Q: A methionine at the end of a helix sits among the acidic residues of this site. The target is a bacterial VOC family protein, and the binder is an antibody Fv.

Target sequence: MITGHNHTSFTVSDLERSVDFYTGVLGFTLERRFEVEGAGISSIVGFDGAHLKIAFVRLGDFRLELVEYVAPPGRKLETATNNVGSAHIAFTTDDVDATYEELKAMGIRFRNAPTRSRADRPRVAYFHDPDGYTLEIVEPL

Starting design: VH: QVQLVQSGAEVKKPGSSVKVSCKASGYTSAIRLMSWVRQAPGQGLEWIGGIDSYDDETNYNAKFQGRVTITVDKSTTTAYMELSSLRSEDTAVYFCARIVLRPSGSFLLVWGQGTTVTVSS VL: DIQMTQSPSSLSASVGDRVTITCKASQSIDSGLAWYQQKPGKAPKFLIYARPNFNSGVPDRFSGSGSGTDFTLTISSLQPEDFATYFCQQYSNGRFTFGQGTKLEIK

This is the structural model for those sequences.
Amino acid sequence: MITGHNHTSFTVSDLERSVDFYTGVLGFTLERRFEVEGAGISSIVGFDGAHLKIAFVRLGDFRLELVEYVAPPGRKLETATNNVGSAHIAFTTDDVDATYEELKAMGIRFRNAPTRSRADRPRVAYFHDPDGYTLEIVEPL
Amino acid sequence: QVQLVQSGAEVKKPGSSVKVSCKASGYTSAIRLMSWVRQAPGQGLEWIGGIDSYDDETNYNAKFQGRVTITVDKSTTTAYMELSSLRSEDTAVYFCARIVLRPSGSFLLVWGQGTTVTVSS
Amino acid sequence: DIQMTQSPSSLSASVGDRVTITCKASQSIDSGLAWYQQKPGKAPKFLIYARPNFNSGVPDRFSGSGSGTDFTLTISSLQPEDFATYFCQQYSNGRFTFGQGTKLEIK
Repeated sequence: MITGHNHTSFTVSDLERSVDFYTGVLGFTLERRFEVEGAGISSIVGFDGAHLKIAFVRLGDFRLELVEYVAPPGRKLETATNNVGSAHIAFTTDDVDATYEELKAMGIRFRNAPTRSRADRPRVAYFHDPDGYTLEIVEPL
Repeated sequence: QVQLVQSGAEVKKPGSSVKVSCKASGYTSAIRLMSWVRQAPGQGLEWIGGIDSYDDETNYNAKFQGRVTITVDKSTTTAYMELSSLRSEDTAVYFCARIVLRPSGSFLLVWGQGTTVTVSS
Repeated sequence: DIQMTQSPSSLSASVGDRVTITCKASQSIDSGLAWYQQKPGKAPKFLIYARPNFNSGVPDRFSGSGSGTDFTLTISSLQPEDFATYFCQQYSNGRFTFGQGTKLEIK
């Protein structure tokens, strides 16, 4: 029986850059970091000679795994939200305007200021992590 | 953009007090985490203290404890730093700055333009 | 209180040089270090926090490194607009502490 969520995972091009982004820009906490290789991990991921650098970062109950494939190297995917197979993560904020201005002052590029599709919907704004994964801030109703 | 606009230069006599203001513009919400830093002529940066305007909790550098009061007027989105019993050593440029708190460490993201305070007899 | 000691106190370099500024903490710190750039007559400007530059408003030639007690800011290829005074800053227990500054002059 599946009983809950364990983690979400993003494959990243540079683990330390991504850790610095999620902890320094988004306020995640680094939970652990390690490097793994050998027959065990190679069997799990399905790549002979796999060599991974891994970090777990946490924001509240949300656990994000960041994985850099040292071997075998993959290719960068097109992560625009209209592409099948893309995904994004939304984060709750208590003040979307203040969060938007703070992130923008840190150098984050937003498509637009926080807006809503309808008056009865939350205000949101989209941005990206260092590898182009879409991230979103949402102020609940 | 978010800007912090400080009050103009002050000339004060020893023993008097100064109150410097720092108005936030470009915010749509109450100003929250604010810090004050000073720089004496030809010197480095010296942290004075900060305030969380959510609960008005302050934290002061021990060097200034008892002489400094940091406050926020939420209705005008303006922070204040008042320094009393002024001495010539208090001659400096005084900056306000927006604190960003992170579990990995904290920093001062947006700075005011500075307010020159000159203490002379 | 944790003291931050920067070195060198001043430095002259040429355009294109690689420049390294060091900041040493009086005791080990678990957090990252912030760096600020200050030009004459201006307020300090937040430059970089901790690691390689993820700030799109700051050129990629700026990078930070280090942990524990020893931290560095590196400018990989010095440009004319980079001459300024640079400060490191740590935060612990609700308190901010700055290094004394490094004045970078271009020959």

How do the two meet?

A: The structures and binding effects are all model predictions, and experiments might show something different. Numbering runs sequentially along each chain. That methionine, target M106, lies against heavy-chain F107 and L109 and light-chain N55. On the same helix, target E102 forms a salt bridge with heavy-chain R102. A second target helix, carrying D20, T23, G24 and V25, meets CDR-H3 and CDR-L2.

Q: What does light-chain F96W do?

A: Predicted affinity is about the same. Neither aromatic side chain makes a lasting target contact from this CDR-L3 position, and the start remains the working design.

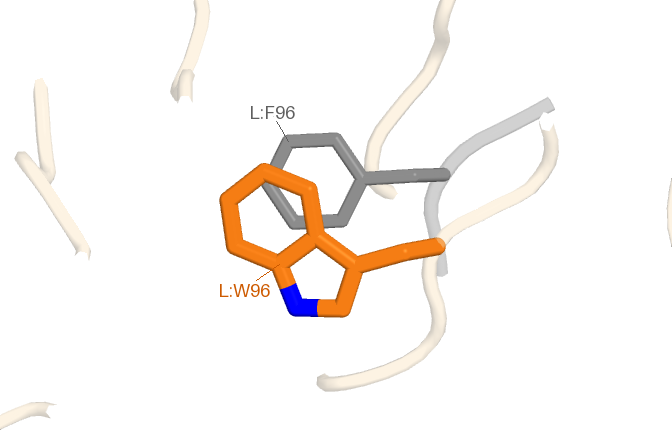
Light-chain F96W is shown with the old side chain gray and the new one orange; target residues, blue in close-ups, are too distant to appear. These views use one predicted model apiece and draw its polar contacts as dashes; the text counts only contacts that most of the models share.

Q: And heavy-chain G105I?

A: This variant is predicted to bind better and becomes the working design. The CDR-H3 glycine has no stable contact, while isoleucine grazes target G24, and light-chain Y49 gains a hydrogen bond to the backbone of target D20. With so little new contact, the benefit may come from replacing a flexible glycine and steadying the loop.

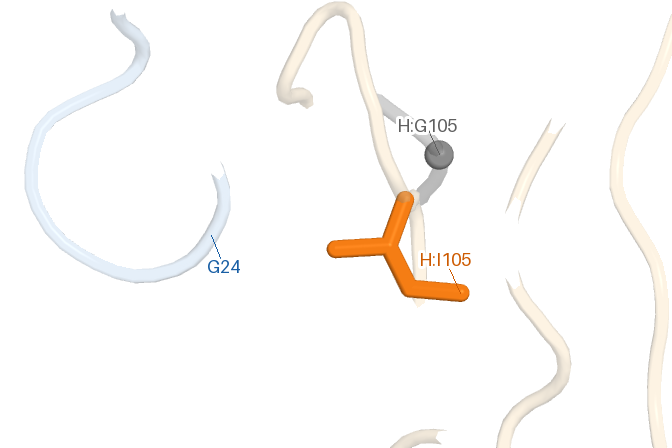
Heavy-chain G105I is shown beside target G24.

Q: What about heavy-chain Y27D+R102V?

A: Predicted affinity decreases sharply, so both mutations are dropped. In the working design, Y27 in CDR-H1 rests on target A98 and E101. R102 in CDR-H3 lies along target G24, V25 and G27, hydrogen-bonds to the V25 backbone and pairs with target E102. The variant cannot be placed reliably on the target. Valine lacks arginine's reach and charge, and aspartate could repel target E101, so either mutation may be responsible.

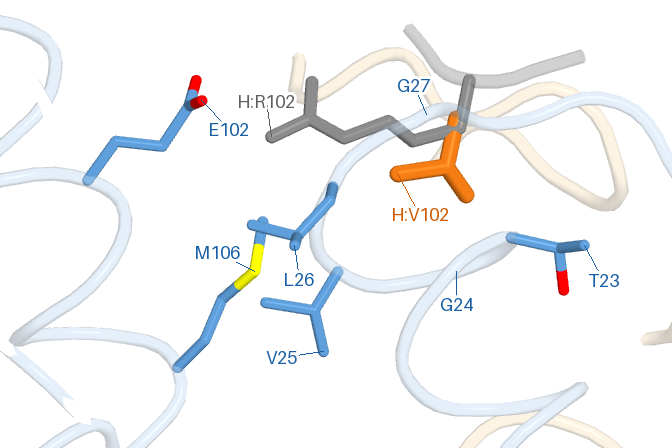
Heavy-chain R102V is overlaid on the earlier design's pose, near target G24, V25, G27 and E102.

Q: How does heavy-chain S104D fare?

A: It is computed to be strongly unfavorable and is not kept. This CDR-H3 serine sits against target T23 and hydrogen-bonds to its backbone, whereas aspartate yields no trustworthy binding arrangement. A likely reason is that a hydroxyl can donate a hydrogen bond to a backbone carbonyl and a carboxylate cannot.

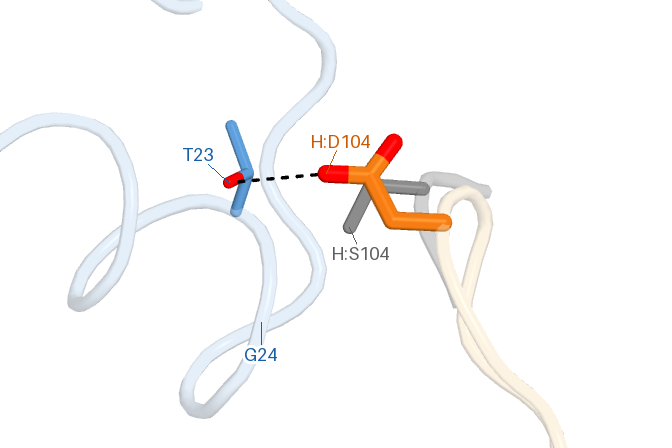
Heavy-chain S104D is shown with target T23 and G24.

Q: What happens with heavy-chain L109D?

A: The variant is predicted to bind far worse, so leucine stays. From CDR-H3 it covers target A105 and M106, and with aspartate the complex becomes uncertain. Burying a charge against those nonpolar side chains, close to target E102, is probably costly.

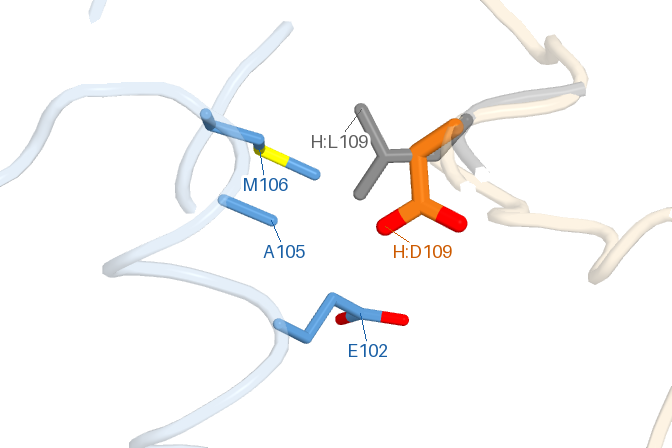
Heavy-chain L109D is overlaid on the earlier design's pose, with target E102, A105 and M106.

Q: And heavy-chain F107V?

A: Predicted affinity decreases greatly, and the working design keeps F107. This CDR-H3 ring only brushes target M106, yet the valine variant has no dependable placement. That light contact does not explain so large a loss; the ring may also support the loop's shape.

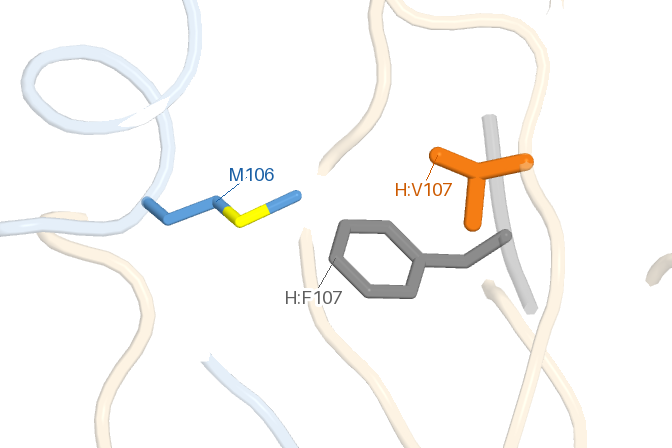
Heavy-chain F107V is shown next to target M106.

Q: What comes of heavy-chain S104L + light-chain R51Y?

A: The pair is computed to be highly unfavorable and is set aside. Beforehand, heavy-chain S104 bonds to the backbone of target T23, and light-chain R51 in CDR-L2 just reaches target D20. Afterward, the binding geometry is unresolved. Leucine removes a hydroxyl, and tyrosine removes a positive charge near an acidic residue, but their effects cannot be separated.

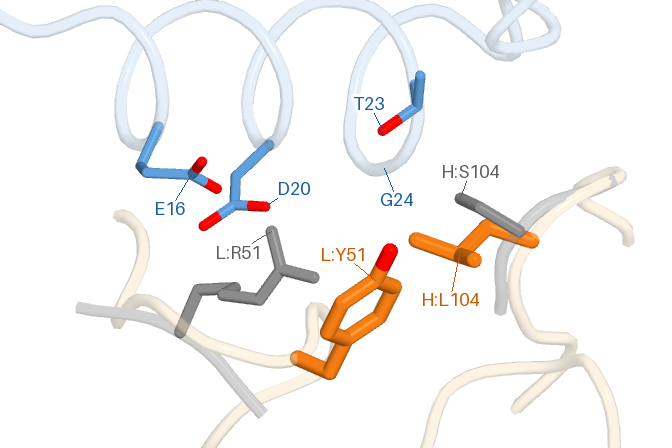
Heavy-chain S104L + light-chain R51Y is shown with target E16, D20, T23 and G24.

Q: How about heavy-chain Y54E + light-chain S31N?

A: Predicted affinity increases, and both mutations join the working design. Heavy-chain position 54, in CDR-H2, holds no steady contact before or after. In CDR-L1, asparagine makes a hydrogen bond to target D20 that the shorter serine does not, while light-chain Y49 loses its bond to that residue's backbone. The new bond is a plausible source of the gain, though this variant does not isolate it.

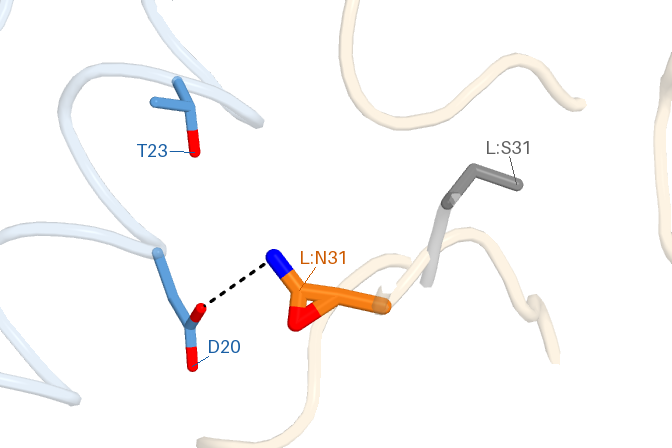
Light-chain S31N is shown with target D20 and T23, the old binder overlaid on the new pose.

Q: What does heavy-chain A30L+E54Y do?

A: It is computed to be roughly neutral and is not carried forward. Neither CDR-H1 position 30 nor position 54 engages the target in either form. Heavy-chain S104 gains a hydrogen bond to the backbone of target G24, and heavy-chain S29 loses one to target D95. Since tyrosine returns at no evident cost, light-chain N31 looks the likelier cause of the preceding gain, unless A30L masks a loss.

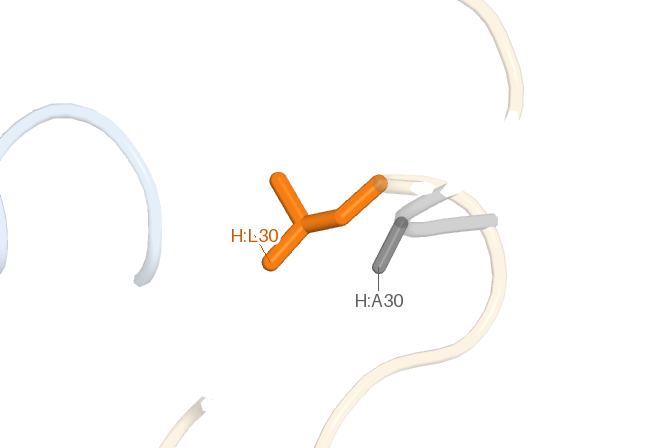
Heavy-chain A30L is shown with no target residue near enough to draw.

Q: And light-chain P52Y?

A: This mutation is computed to be favorable and enters the working design. Proline in CDR-L2 contacts target R17 and D20, and tyrosine extends that coverage to E16. The broad ring can lie across the carbon portions of these charged side chains, which may outweigh the loss of the hydrogen bond between heavy-chain S29 and target D95.

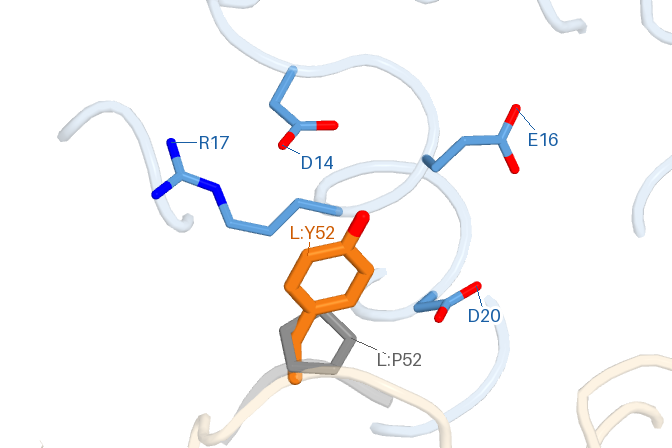
Light-chain P52Y is shown with target D14, E16, R17 and D20.

Q: What is the result of heavy-chain V110T + light-chain N55V?

A: The variant is predicted to bind worse, so neither is kept. Heavy-chain position 110 in CDR-H3 loses its faint contact with target A105. In CDR-L2, asparagine rests on target M106, but valine only skims M106 and G107. Neighboring light-chain S56 loses its hydrogen bonds to target G107 and its contact with target R109, although heavy-chain V100 gains contact with M106. The disturbed light-chain loop could explain the loss, but either mutation may contribute.

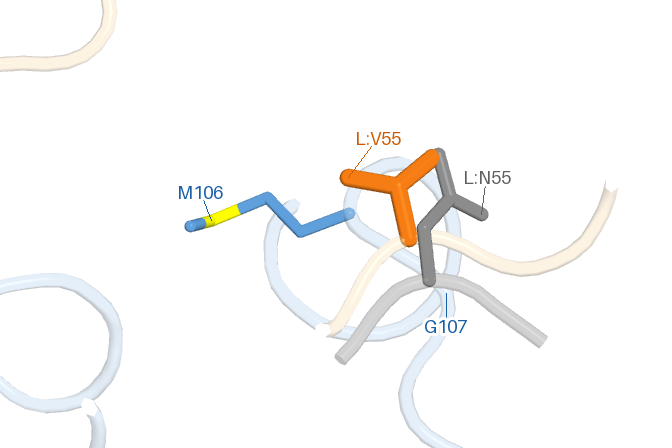
Light-chain N55V is shown with target M106 and G107.

Q: And heavy-chain I105L + light-chain N55V?

A: Predicted affinity decreases, leaving the working design as it is. Neither isoleucine nor leucine steadily contacts the target here. Valine again trades asparagine's packing on target M106 for glancing contacts, and light-chain S56 loses the same interactions, while light-chain R51 gains a backbone hydrogen bond to target D20. The repeated pattern points toward the branched valine fitting this loop poorly, though it is never tested alone.

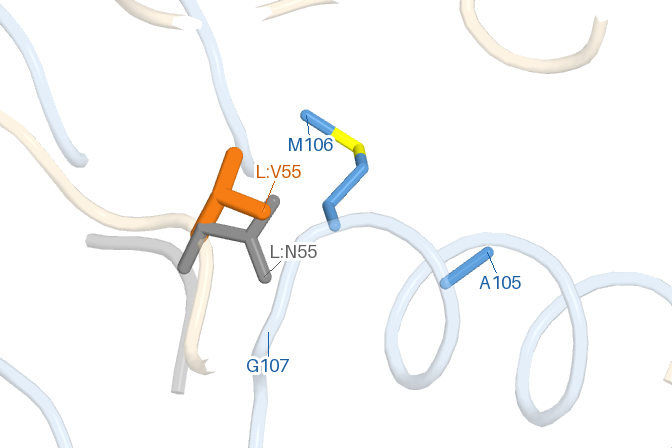
Light-chain N55V is shown with target A105, M106 and G107.

Q: How does heavy-chain I105H compare?

A: It is predicted to bind about equally well, so isoleucine stays. Histidine lightly touches target G24 where isoleucine now has no lasting contact, and heavy-chain R102 slips off target G27. That such different side chains perform alike fits the idea that replacing glycine matters more than any particular contact.

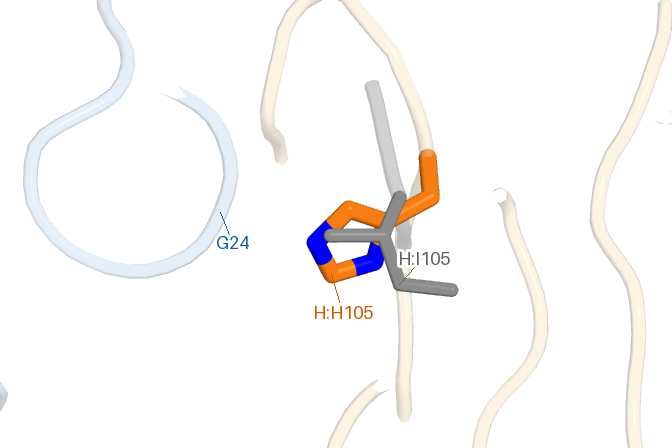
Heavy-chain I105H is shown beside target G24.

Q: What about heavy-chain S29K?

A: Predicted affinity hardly changes, and serine is retained. In CDR-H1, serine grazes target D95 and A98, while lysine lies against D95. The opposite charges form no salt bridge in the model, which may be why the closer contact brings no clear benefit.

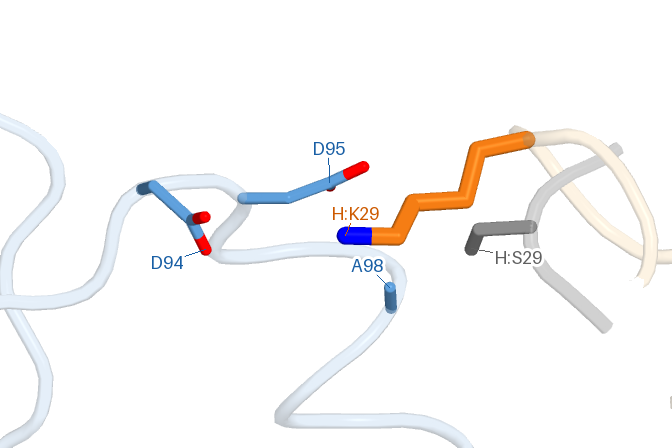
Heavy-chain S29K is shown with target D94, D95 and A98.

Q: What happens with light-chain F54L?

A: It is predicted to bind much worse and is rejected. The CDR-L2 phenylalanine nestles against target R17, D20, F21 and V25. Leucine loses F21 and scarcely reaches the others. The light chain also loses the N31 bond to target D20, the N55 packing on target M106 and the S56 backbone bond to target G107, though heavy-chain V100 gains contact with M106. The larger, flat ring seems to help seat the surrounding loops.

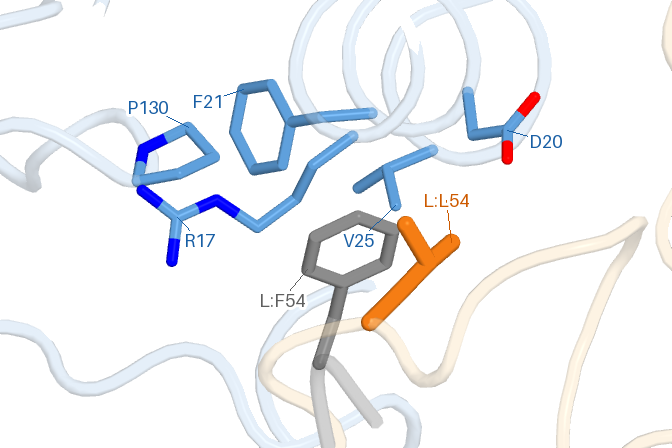
Light-chain F54L is shown with target R17, D20, F21, V25 and P130.

Q: And light-chain Y52Q+N55G?

A: Together they are computed to be favorable, and the working design takes both. Glutamine gives up target E16, keeps R17 and D20, and adds a hydrogen bond to D20. Glycine replaces asparagine's packing with light touches on target A105, M106 and G107. Light-chain N31 gains a hydrogen bond to target T23, light-chain Y49 gains one to the backbone of target M106, and heavy-chain V100 settles against that methionine. In exchange, heavy-chain R102 lets go of target G24, and light-chain F54 of target R17. The amide suits an acidic partner, and glycine may let the loop adjust where valine cannot, but neither earns the credit alone.

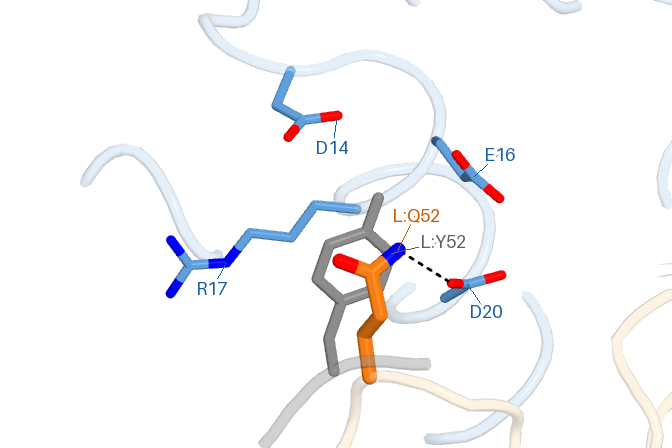
Light-chain Y52Q is shown with target D14, E16, R17 and D20.

Q: What does light-chain D30G+Q52P do?

A: Predicted affinity decreases steeply, so neither mutation is adopted. Position 30 in CDR-L1 has no stable contact either way, while proline loses glutamine's hold on target R17 and D20. The light-chain N31 bond to D20 also goes, as does packing by heavy-chain V100 on target M106 and heavy-chain S104 on target T23. New contacts from heavy-chain S29 and R102 do not compensate. Proline's inability to donate a hydrogen bond may matter, but it does pack here in earlier designs, and the glycine could also loosen CDR-L1.

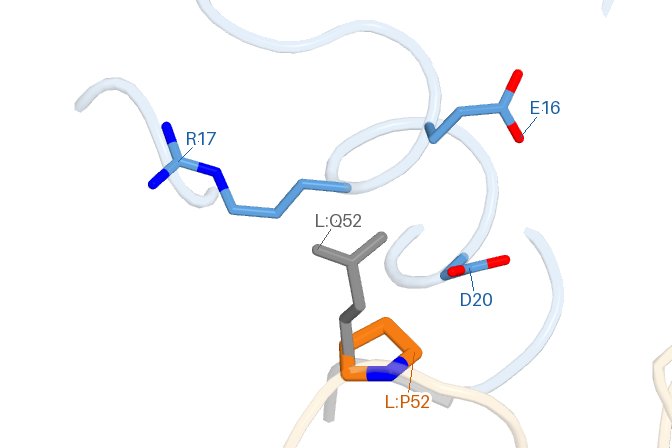
Light-chain Q52P is shown with target E16, R17 and D20.

Q: Which design ranks highest overall?

A: The one carrying heavy-chain Y54E+G105I and light-chain S31N+P52Q+N55G relative to the start. It is predicted to bind far better than the starting design, and its interface is modelled with confidence.

Its sequence is: VH: QVQLVQSGAEVKKPGSSVKVSCKASGYTSAIRLMSWVRQAPGQGLEWIGGIDSEDDETNYNAKFQGRVTITVDKSTTTAYMELSSLRSEDTAVYFCARIVLRPSISFLLVWGQGTTVTVSS VL: DIQMTQSPSSLSASVGDRVTITCKASQSIDNGLAWYQQKPGKAPKFLIYARQNFGSGVPDRFSGSGSGTDFTLTISSLQPEDFATYFCQQYSNGRFTFGQGTKLEIK

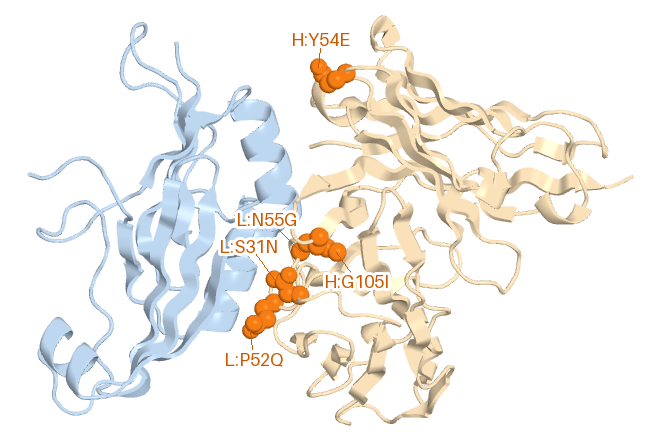
The whole final complex is shown with the target pale blue, the binder pale orange and side chains that differ from the start as orange spheres.

Q: What does this target want from a binder?

A: The predictions favor nonpolar cover over target A105 and M106, supplied by heavy-chain V100, F107 and L109 and light-chain F46 and Y49. Beside it, they favor positive partners for target E102, namely heavy-chain R98 and R102, and a small hydrogen-bond donor at heavy-chain 104 for the backbone of target T23.

Around target D20, they favor amides at light-chain 31 and 52, alongside a salt bridge from light-chain R51. They also favor isoleucine or histidine over glycine at heavy-chain 105, and glycine at light-chain 55 when paired with Q52. Phenylalanine is preferred to leucine at light-chain 54, although it is not among the final model's main contacts.

They disfavor aspartate at heavy-chain 104 or 109 and valine at heavy-chain 107. Less certainly, because the mutations come in pairs, they disfavor losing heavy-chain R102, placing valine at light-chain 55 and returning light-chain 52 to proline.